# Minibinder design against a Methanococcoides zinc ribbon protein

This site posed a problem of mixed chemistry: methionines, aromatic rings and other nonpolar groups lay among acidic side chains and loops with exposed backbone. A binder had to cover the greasy surface while accommodating the polar groups beside it. The target was a putative zinc ribbon domain-containing protein from Methanococcoides, possibly a single domain of it. All structures and binding changes came from a prediction model, and none was measured.

Target sequence: MDMKEFEGMVFCQSCGMPLGKDEDFGTNADGIKNDEYCLYCYQTGKFTQPDITLEEMIEQTSKAIDKEGVMSLEEAKELSQQNIPKLKRWK

Starting binder: MSRASRRLYRFIKRMARRKGVNLSRRDVLMYMGIFFLLLKTGKAEKFLRRIARKYGADVKKYEEEIKEIIREIMREAQ

Modelled complex:
Amino acid sequence: MDMKEFEGMVFCQSCGMPLGKDEDFGTNADGIKNDEYCLYCYQTGKFTQPDITLEEMIEQTSKAIDKEGVMSLEEAKELSQQNIPKLKRWK
Amino acid sequence: MSRASRRLYRFIKRMARRKGVNLSRRDVLMYMGIFFLLLKTGKAEKFLRRIARKYGADVKKYEEEIKEIIREIMREAQ
């Protein structure tokens, strides 16, 4: 999904998580809110997982979805594969 | 966050509370992320029904609310 097309919604450009409050966003090196990445992916101007590959992020996201039990792992992988590569971090 | 997205947030959190589960903000946001990805495929309504069912809700009781949440989100998107 092109996540920037939903009006009023911001999505983390690393992991795809929707961000609704300032506290959901990561921080730049100067401590100011980063407008593109969530707090779990980006802190103090650096990615929290700086060496993770696209394939690893897709797998991580798929496992998190699967763990919730709301769809099969196969469905979760398909969803992640279709959408994670479109985020700014991975282009 | 938009009004429709806050309604979705509250719906997900309310379903989990039926079983005494207090979902963290991160967990609710993850469910919302999945929801938005599924909107493109037409599976978002089924997904909300699955969440409701997971937490023991009588899905028929919430069908109109689920449909209205989706209509509001789609209205805000265009």

The starting binder, a helical protein of 78 residues, met the target mainly through its second helix. It served as the first running best, and each design was made from the running best of the time.

1. R25P, F36K and R50Q were checked together in silico and looked like a large downgrade, with no reliable bound pose. Binder Arg25 had formed a salt bridge with target Asp24, Phe36 had rested against target Phe6, Met9 and Phe11, and Arg50 had hydrogen-bonded to the backbone of target Val70. Proline can disrupt a helix, lysine brings charge to an oily patch, and glutamine has less reach than arginine. Any of these could have contributed.

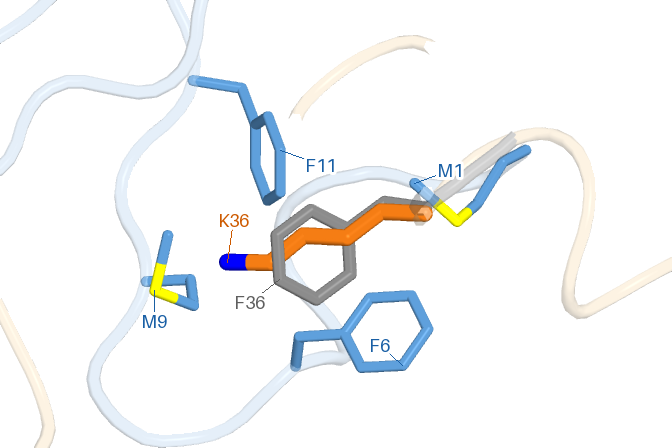
F36K laid onto the earlier pose near target Met1, Phe6, Met9 and Phe11, with the old side chain gray, the new one orange and target residues blue. Throughout, dashed lines are the polar contacts of just the one model drawn; only those that persist from model to model count as bonds in the text.

2. For the R26K variant, predicted affinity stayed level with the running best. Arg26, in the binder's second helix, had lain against target Met17 and Tyr40, whereas lysine touched only Tyr40. A long, positively charged side chain apparently served about as well without the methionine contact. The mutation was not kept.

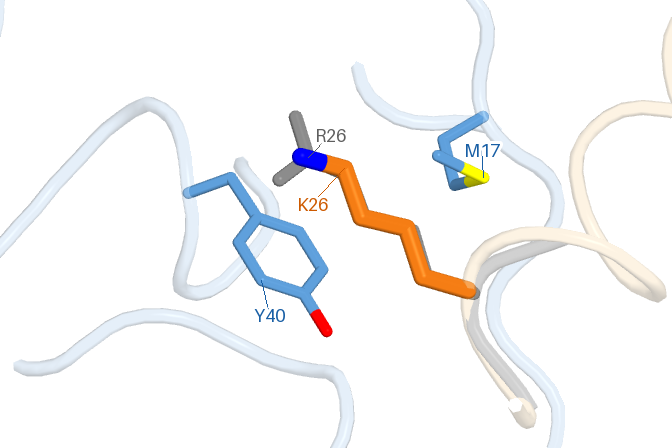
R26K beside target Met17 and Tyr40.

3. Under L37E, the modelled interaction was essentially unaffected. Binder Leu37, also in the second helix, had contacted target Met3, Leu79 and Asn83, and glutamate retained Leu79 and Asn83. Its methylene groups could plausibly supply some packing while the carboxylate stayed near solvent. The starting design remained the running best.

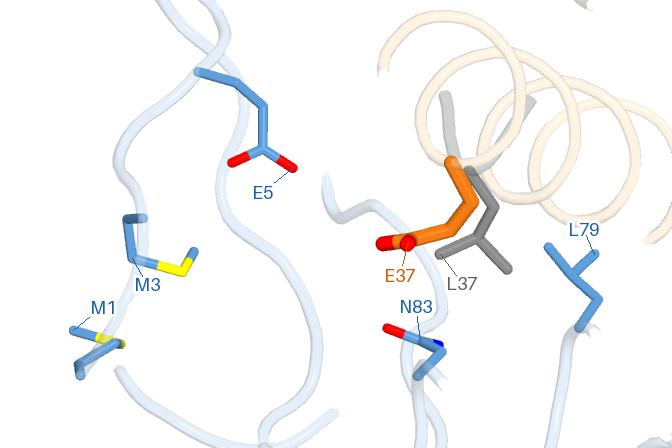
L37E among target Met1, Met3, Glu5, Leu79 and Asn83.

4. R50L was predicted to give a poorer binder than the running best, and it was dropped. Arg50 reached from the binder's third helix to the backbone of Val70, in a target loop. A leucine side chain cannot donate a hydrogen bond, so losing that link was a reasonable explanation, although the variant had no dependable pose to confirm it.

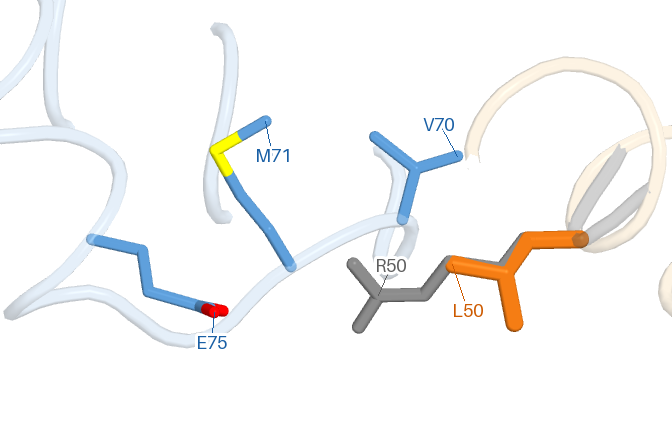
R50L laid onto the earlier pose near target Val70, Met71 and Glu75.

5. In this model, R26Q, Y31F and R50H together appeared to leave the binder far worse at binding, and its placement was uncertain. Glutamine removed the charge beside target Tyr40, and phenylalanine lacked the hydroxyl with which binder Tyr31 had bonded to target Glu68. Histidine was probably too short to replace Arg50 at the target's Val70 backbone. The separate costs could not be resolved.

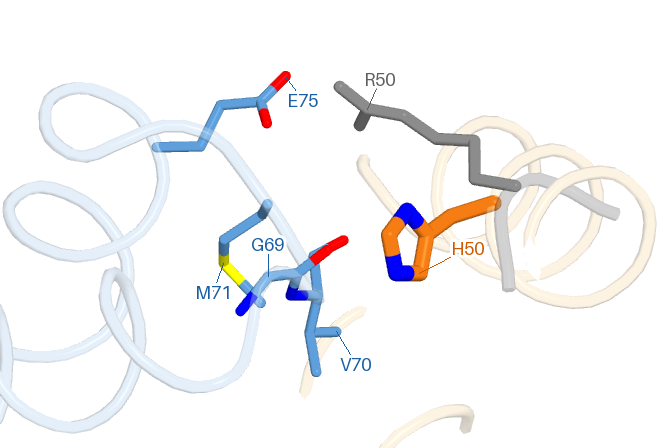
R50H near target Gly69, Val70, Met71 and Glu75.

6. A computational check of R26A, L29Y and K54L suggested a downgrade and yielded no trustworthy pose. Alanine removed most of the side chain that had lain on target Met17 and Tyr40. Tyrosine put a larger ring where binder Leu29 had met target Pro18, and leucine could not reproduce the hydrogen bond from binder Lys54 to the target's Glu68 backbone. Lost contacts and crowding were both possible causes.

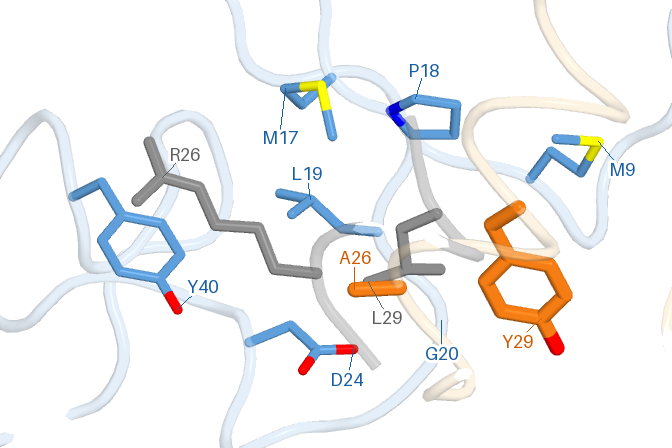
L29Y and R26A near target Met17, Pro18, Asp24 and Tyr40.

7. With L29I, M32S and I34T, computed affinity fell far below the running best, and no convincing complex emerged. In the binder's second helix, Leu29 had packed against target Pro18, Met32 had only grazed it, and Ile34 had met target Ile65. The mutations changed the branching at one position and made the other two smaller and more polar. Together they may have eroded the helix's nonpolar face or its stability.

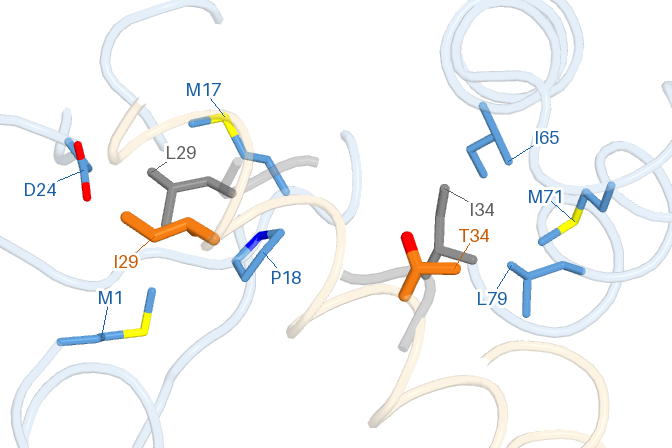
L29I and I34T near target Met17, Pro18, Ile65, Met71 and Leu79.

8. Under R50Y, the predicted interaction was strongly disfavoured, and the binding pose was left in doubt. Tyrosine can donate a hydrogen bond, but its rigid, neutral ring probably could not approach the target's Val70 backbone as arginine had. Together with R50L, this suggested that the position needed reach, flexibility and perhaps positive charge. Arg50 stayed.

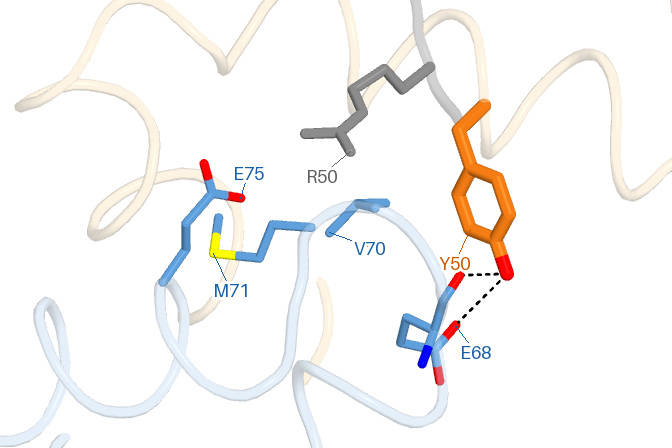
R50Y near target Glu68, Val70, Met71 and Glu75.

9. Y31D was expected to bind on a par with the running best. Binder Tyr31 had hydrogen-bonded to target Glu68 and packed against both Glu68 and Val70. Aspartate gave up these contacts and placed a negative charge near Glu68. The contacts did not explain why this cost so little, but the tyrosine appeared dispensable. The mutation was not carried forward.

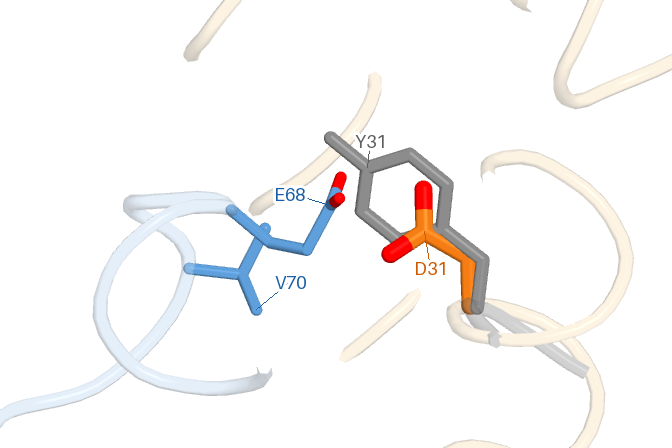
Y31D beside target Glu68 and Val70.

10. M1I, R50H and K54M together appeared to make the binder much worse in the model, which could not place it reliably. Binder Met1 had touched target Met9 and shared a backbone hydrogen bond with target Gly20, a bond that isoleucine could in principle retain. The other mutations replaced both basic residues that had bonded to the target backbone at Glu68 and Val70. This fitted the earlier losses at position 50 without isolating a cause.

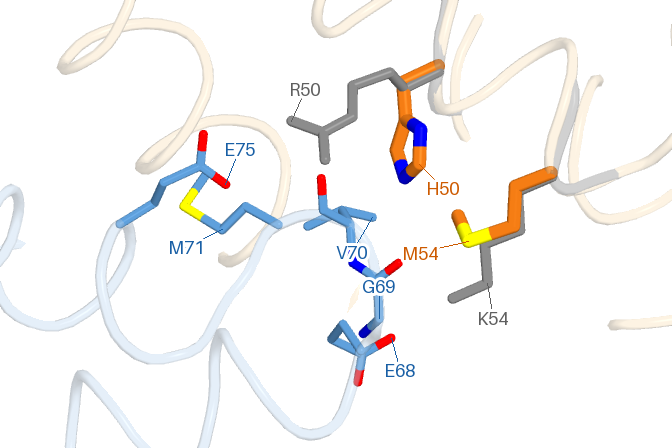
R50H and K54M laid onto the earlier pose near target Glu68, Gly69, Val70, Met71 and Glu75.

11. Tested in silico, L37M looked like an upgrade. Methionine preserved the contacts with target Leu79 and Asn83 and touched target Met1 in place of Met3. Its flexible, unbranched chain may have fitted more easily between the target's helix and N-terminal segment. This design became the running best.

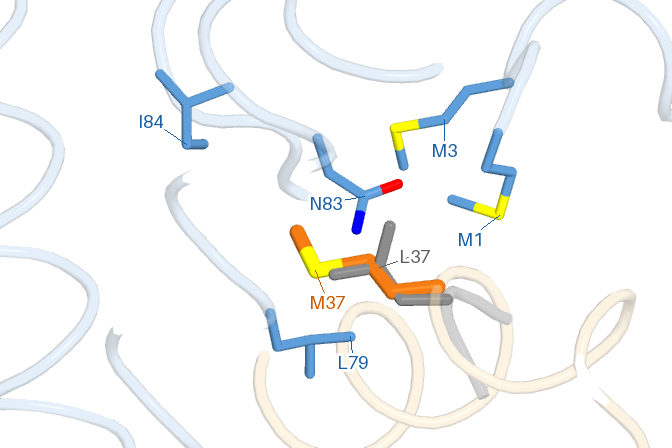
L37M among target Met1, Met3, Leu79, Asn83 and Ile84.

12. For the G33K variant, predicted affinity rose sharply. Gly33, in the binder's second helix, had made only glancing contact with target Pro18. Lysine extended along target Gly16 and Met17 and hydrogen-bonded to the backbone of target Cys15. It probably filled unused space, and replacing glycine may also have steadied the helix. G33K joined L37M in the running best.

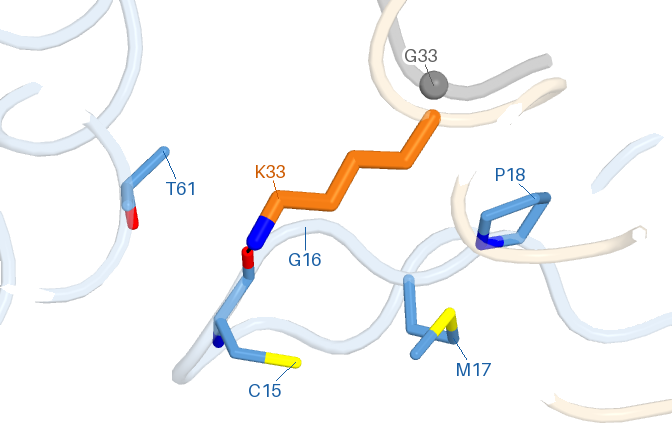
G33K beside target Cys15, Gly16, Met17, Pro18 and Thr61.

13. Under M30I, Y31M and M37E together, the modelled interaction was favoured. Binder Ile30 contacted target Met17 and Glu68, where Met30 had touched Ala64. Met31 still lay against target Glu68 without tyrosine's hydrogen bond, and Glu37 retained target Leu79 and Asn83. Elsewhere, binder Asp27 gained contact with target Glu68 despite their like charges, and binder Lys40 met target Met3 but lost a salt bridge to Glu5. Lys33 also lost its bond to target Cys15. Repacking may have outweighed the lost polar contacts, though no single mutation could be credited. All three entered the running best.

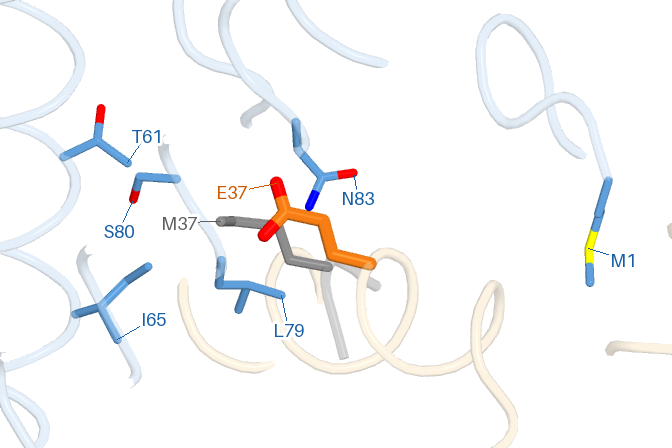
M37E near target Met1, Thr61, Ile65, Leu79, Ser80 and Asn83.

14. F36E was predicted to make a far poorer binder than the running best, with no credible pose. Binder Phe36 had sat against target Met3, Phe6 and Phe11. Glutamate presumably sacrificed aromatic packing and put a charge where it would be poorly solvated. The result resembled that of the design containing F36K, but here the loss traced to this position alone. Phe36 was retained.

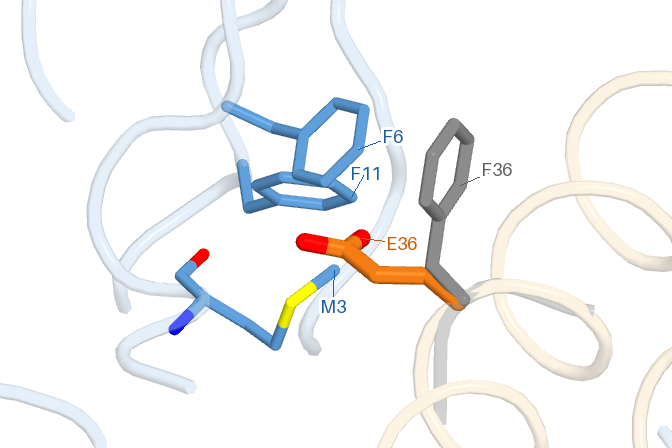
F36E laid onto the earlier pose near target Met3, Phe6 and Phe11.

15. In this model, E37Y appeared to leave the binder no better or worse at binding. Tyrosine met target Leu79 and Asn83, as glutamate had. Binder Lys33 regained its bond to the target's Cys15 backbone and binder Arg25 gained a salt bridge with target Glu23, while binder Met74 lost contact with target Met1. Position 37 seemed tolerant of very different side chains, and Glu37 stayed.

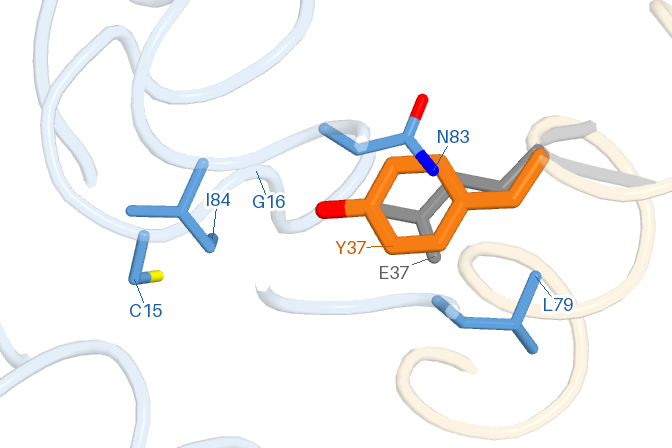
E37Y near target Cys15, Gly16, Leu79, Asn83 and Ile84.

16. Checked by computation, D27G, E37T and E76D looked like a major downgrade. Binder Gly27 scarcely reached target Glu68, Thr37 only brushed target Leu79, Gln82 and Asn83, and Asp76, in the fourth helix, lost the contact that Glu76 had made with target Glu7. Binder Lys40 gave up its hydrogen bond to target Asn83 and touched Phe6, which binder Ile73 no longer met. Lys33 again bonded to target Cys15. All three side chains were shorter, so thinner packing or a less stable helix could have been responsible. None was kept.

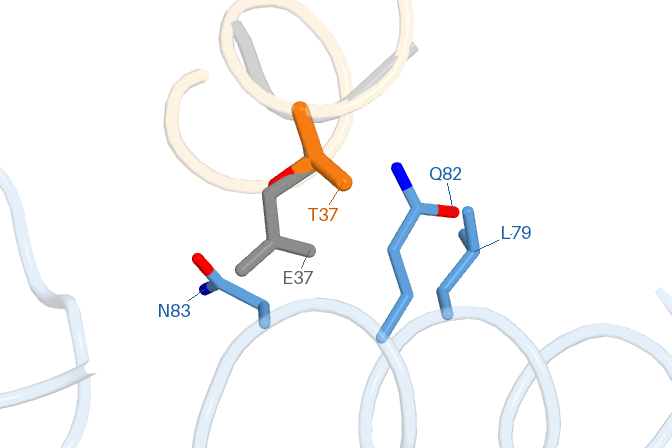
E37T beside target Leu79, Gln82 and Asn83.

The best design overall was design 13, which differed from the start by M30I, Y31M, G33K and L37E. It had a confidently modelled interface and was predicted to bind far better than the starting binder.

Final binder: MSRASRRLYRFIKRMARRKGVNLSRRDVLIMMKIFFELLKTGKAEKFLRRIARKYGADVKKYEEEIKEIIREIMREAQ

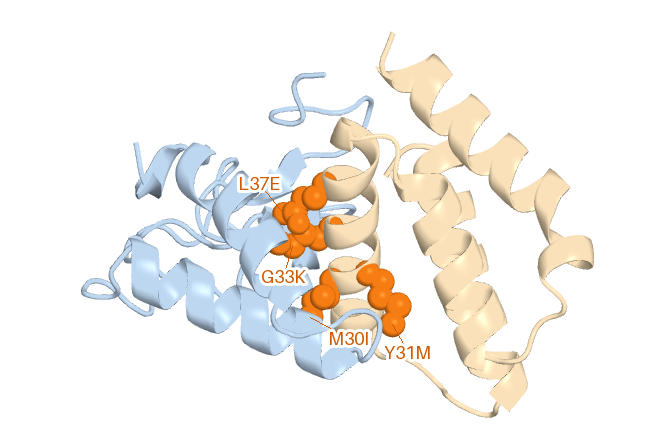
The final complex, with the target pale blue, the binder pale orange and side chains that differ from the start shown as orange spheres.

For this target, the predictions favoured a well-filled second helix, supported by backbone hydrogen bonds from the third. Single mutations gave the clearest evidence for three binder positions: Phe36 against the nonpolar patch of target Met3, Phe6 and Phe11; Arg50 reaching the target's Val70 backbone; and lysine in place of glycine at 33, beside target Gly16. The bond from Lys33 to target Cys15 came and went, so packing or helix stability may have mattered more there.

The favoured design also placed nonpolar Leu29 and Ile30 on target Met17, Ile34 on target Ile65, and Leu38 on target Leu79, while Lys40 and Lys54 bonded to target Asn83 and the Gly69 backbone. These were not tested individually. Binder positions 26, 31 and 37 allowed more freedom. Lysine could replace Arg26, position 31 did not need its tyrosine, and position 37 accepted leucine, glutamate or tyrosine, with methionine improving on leucine. The predictions argued against putting a charge at 36, replacing Arg50, and shortening several contact side chains at once.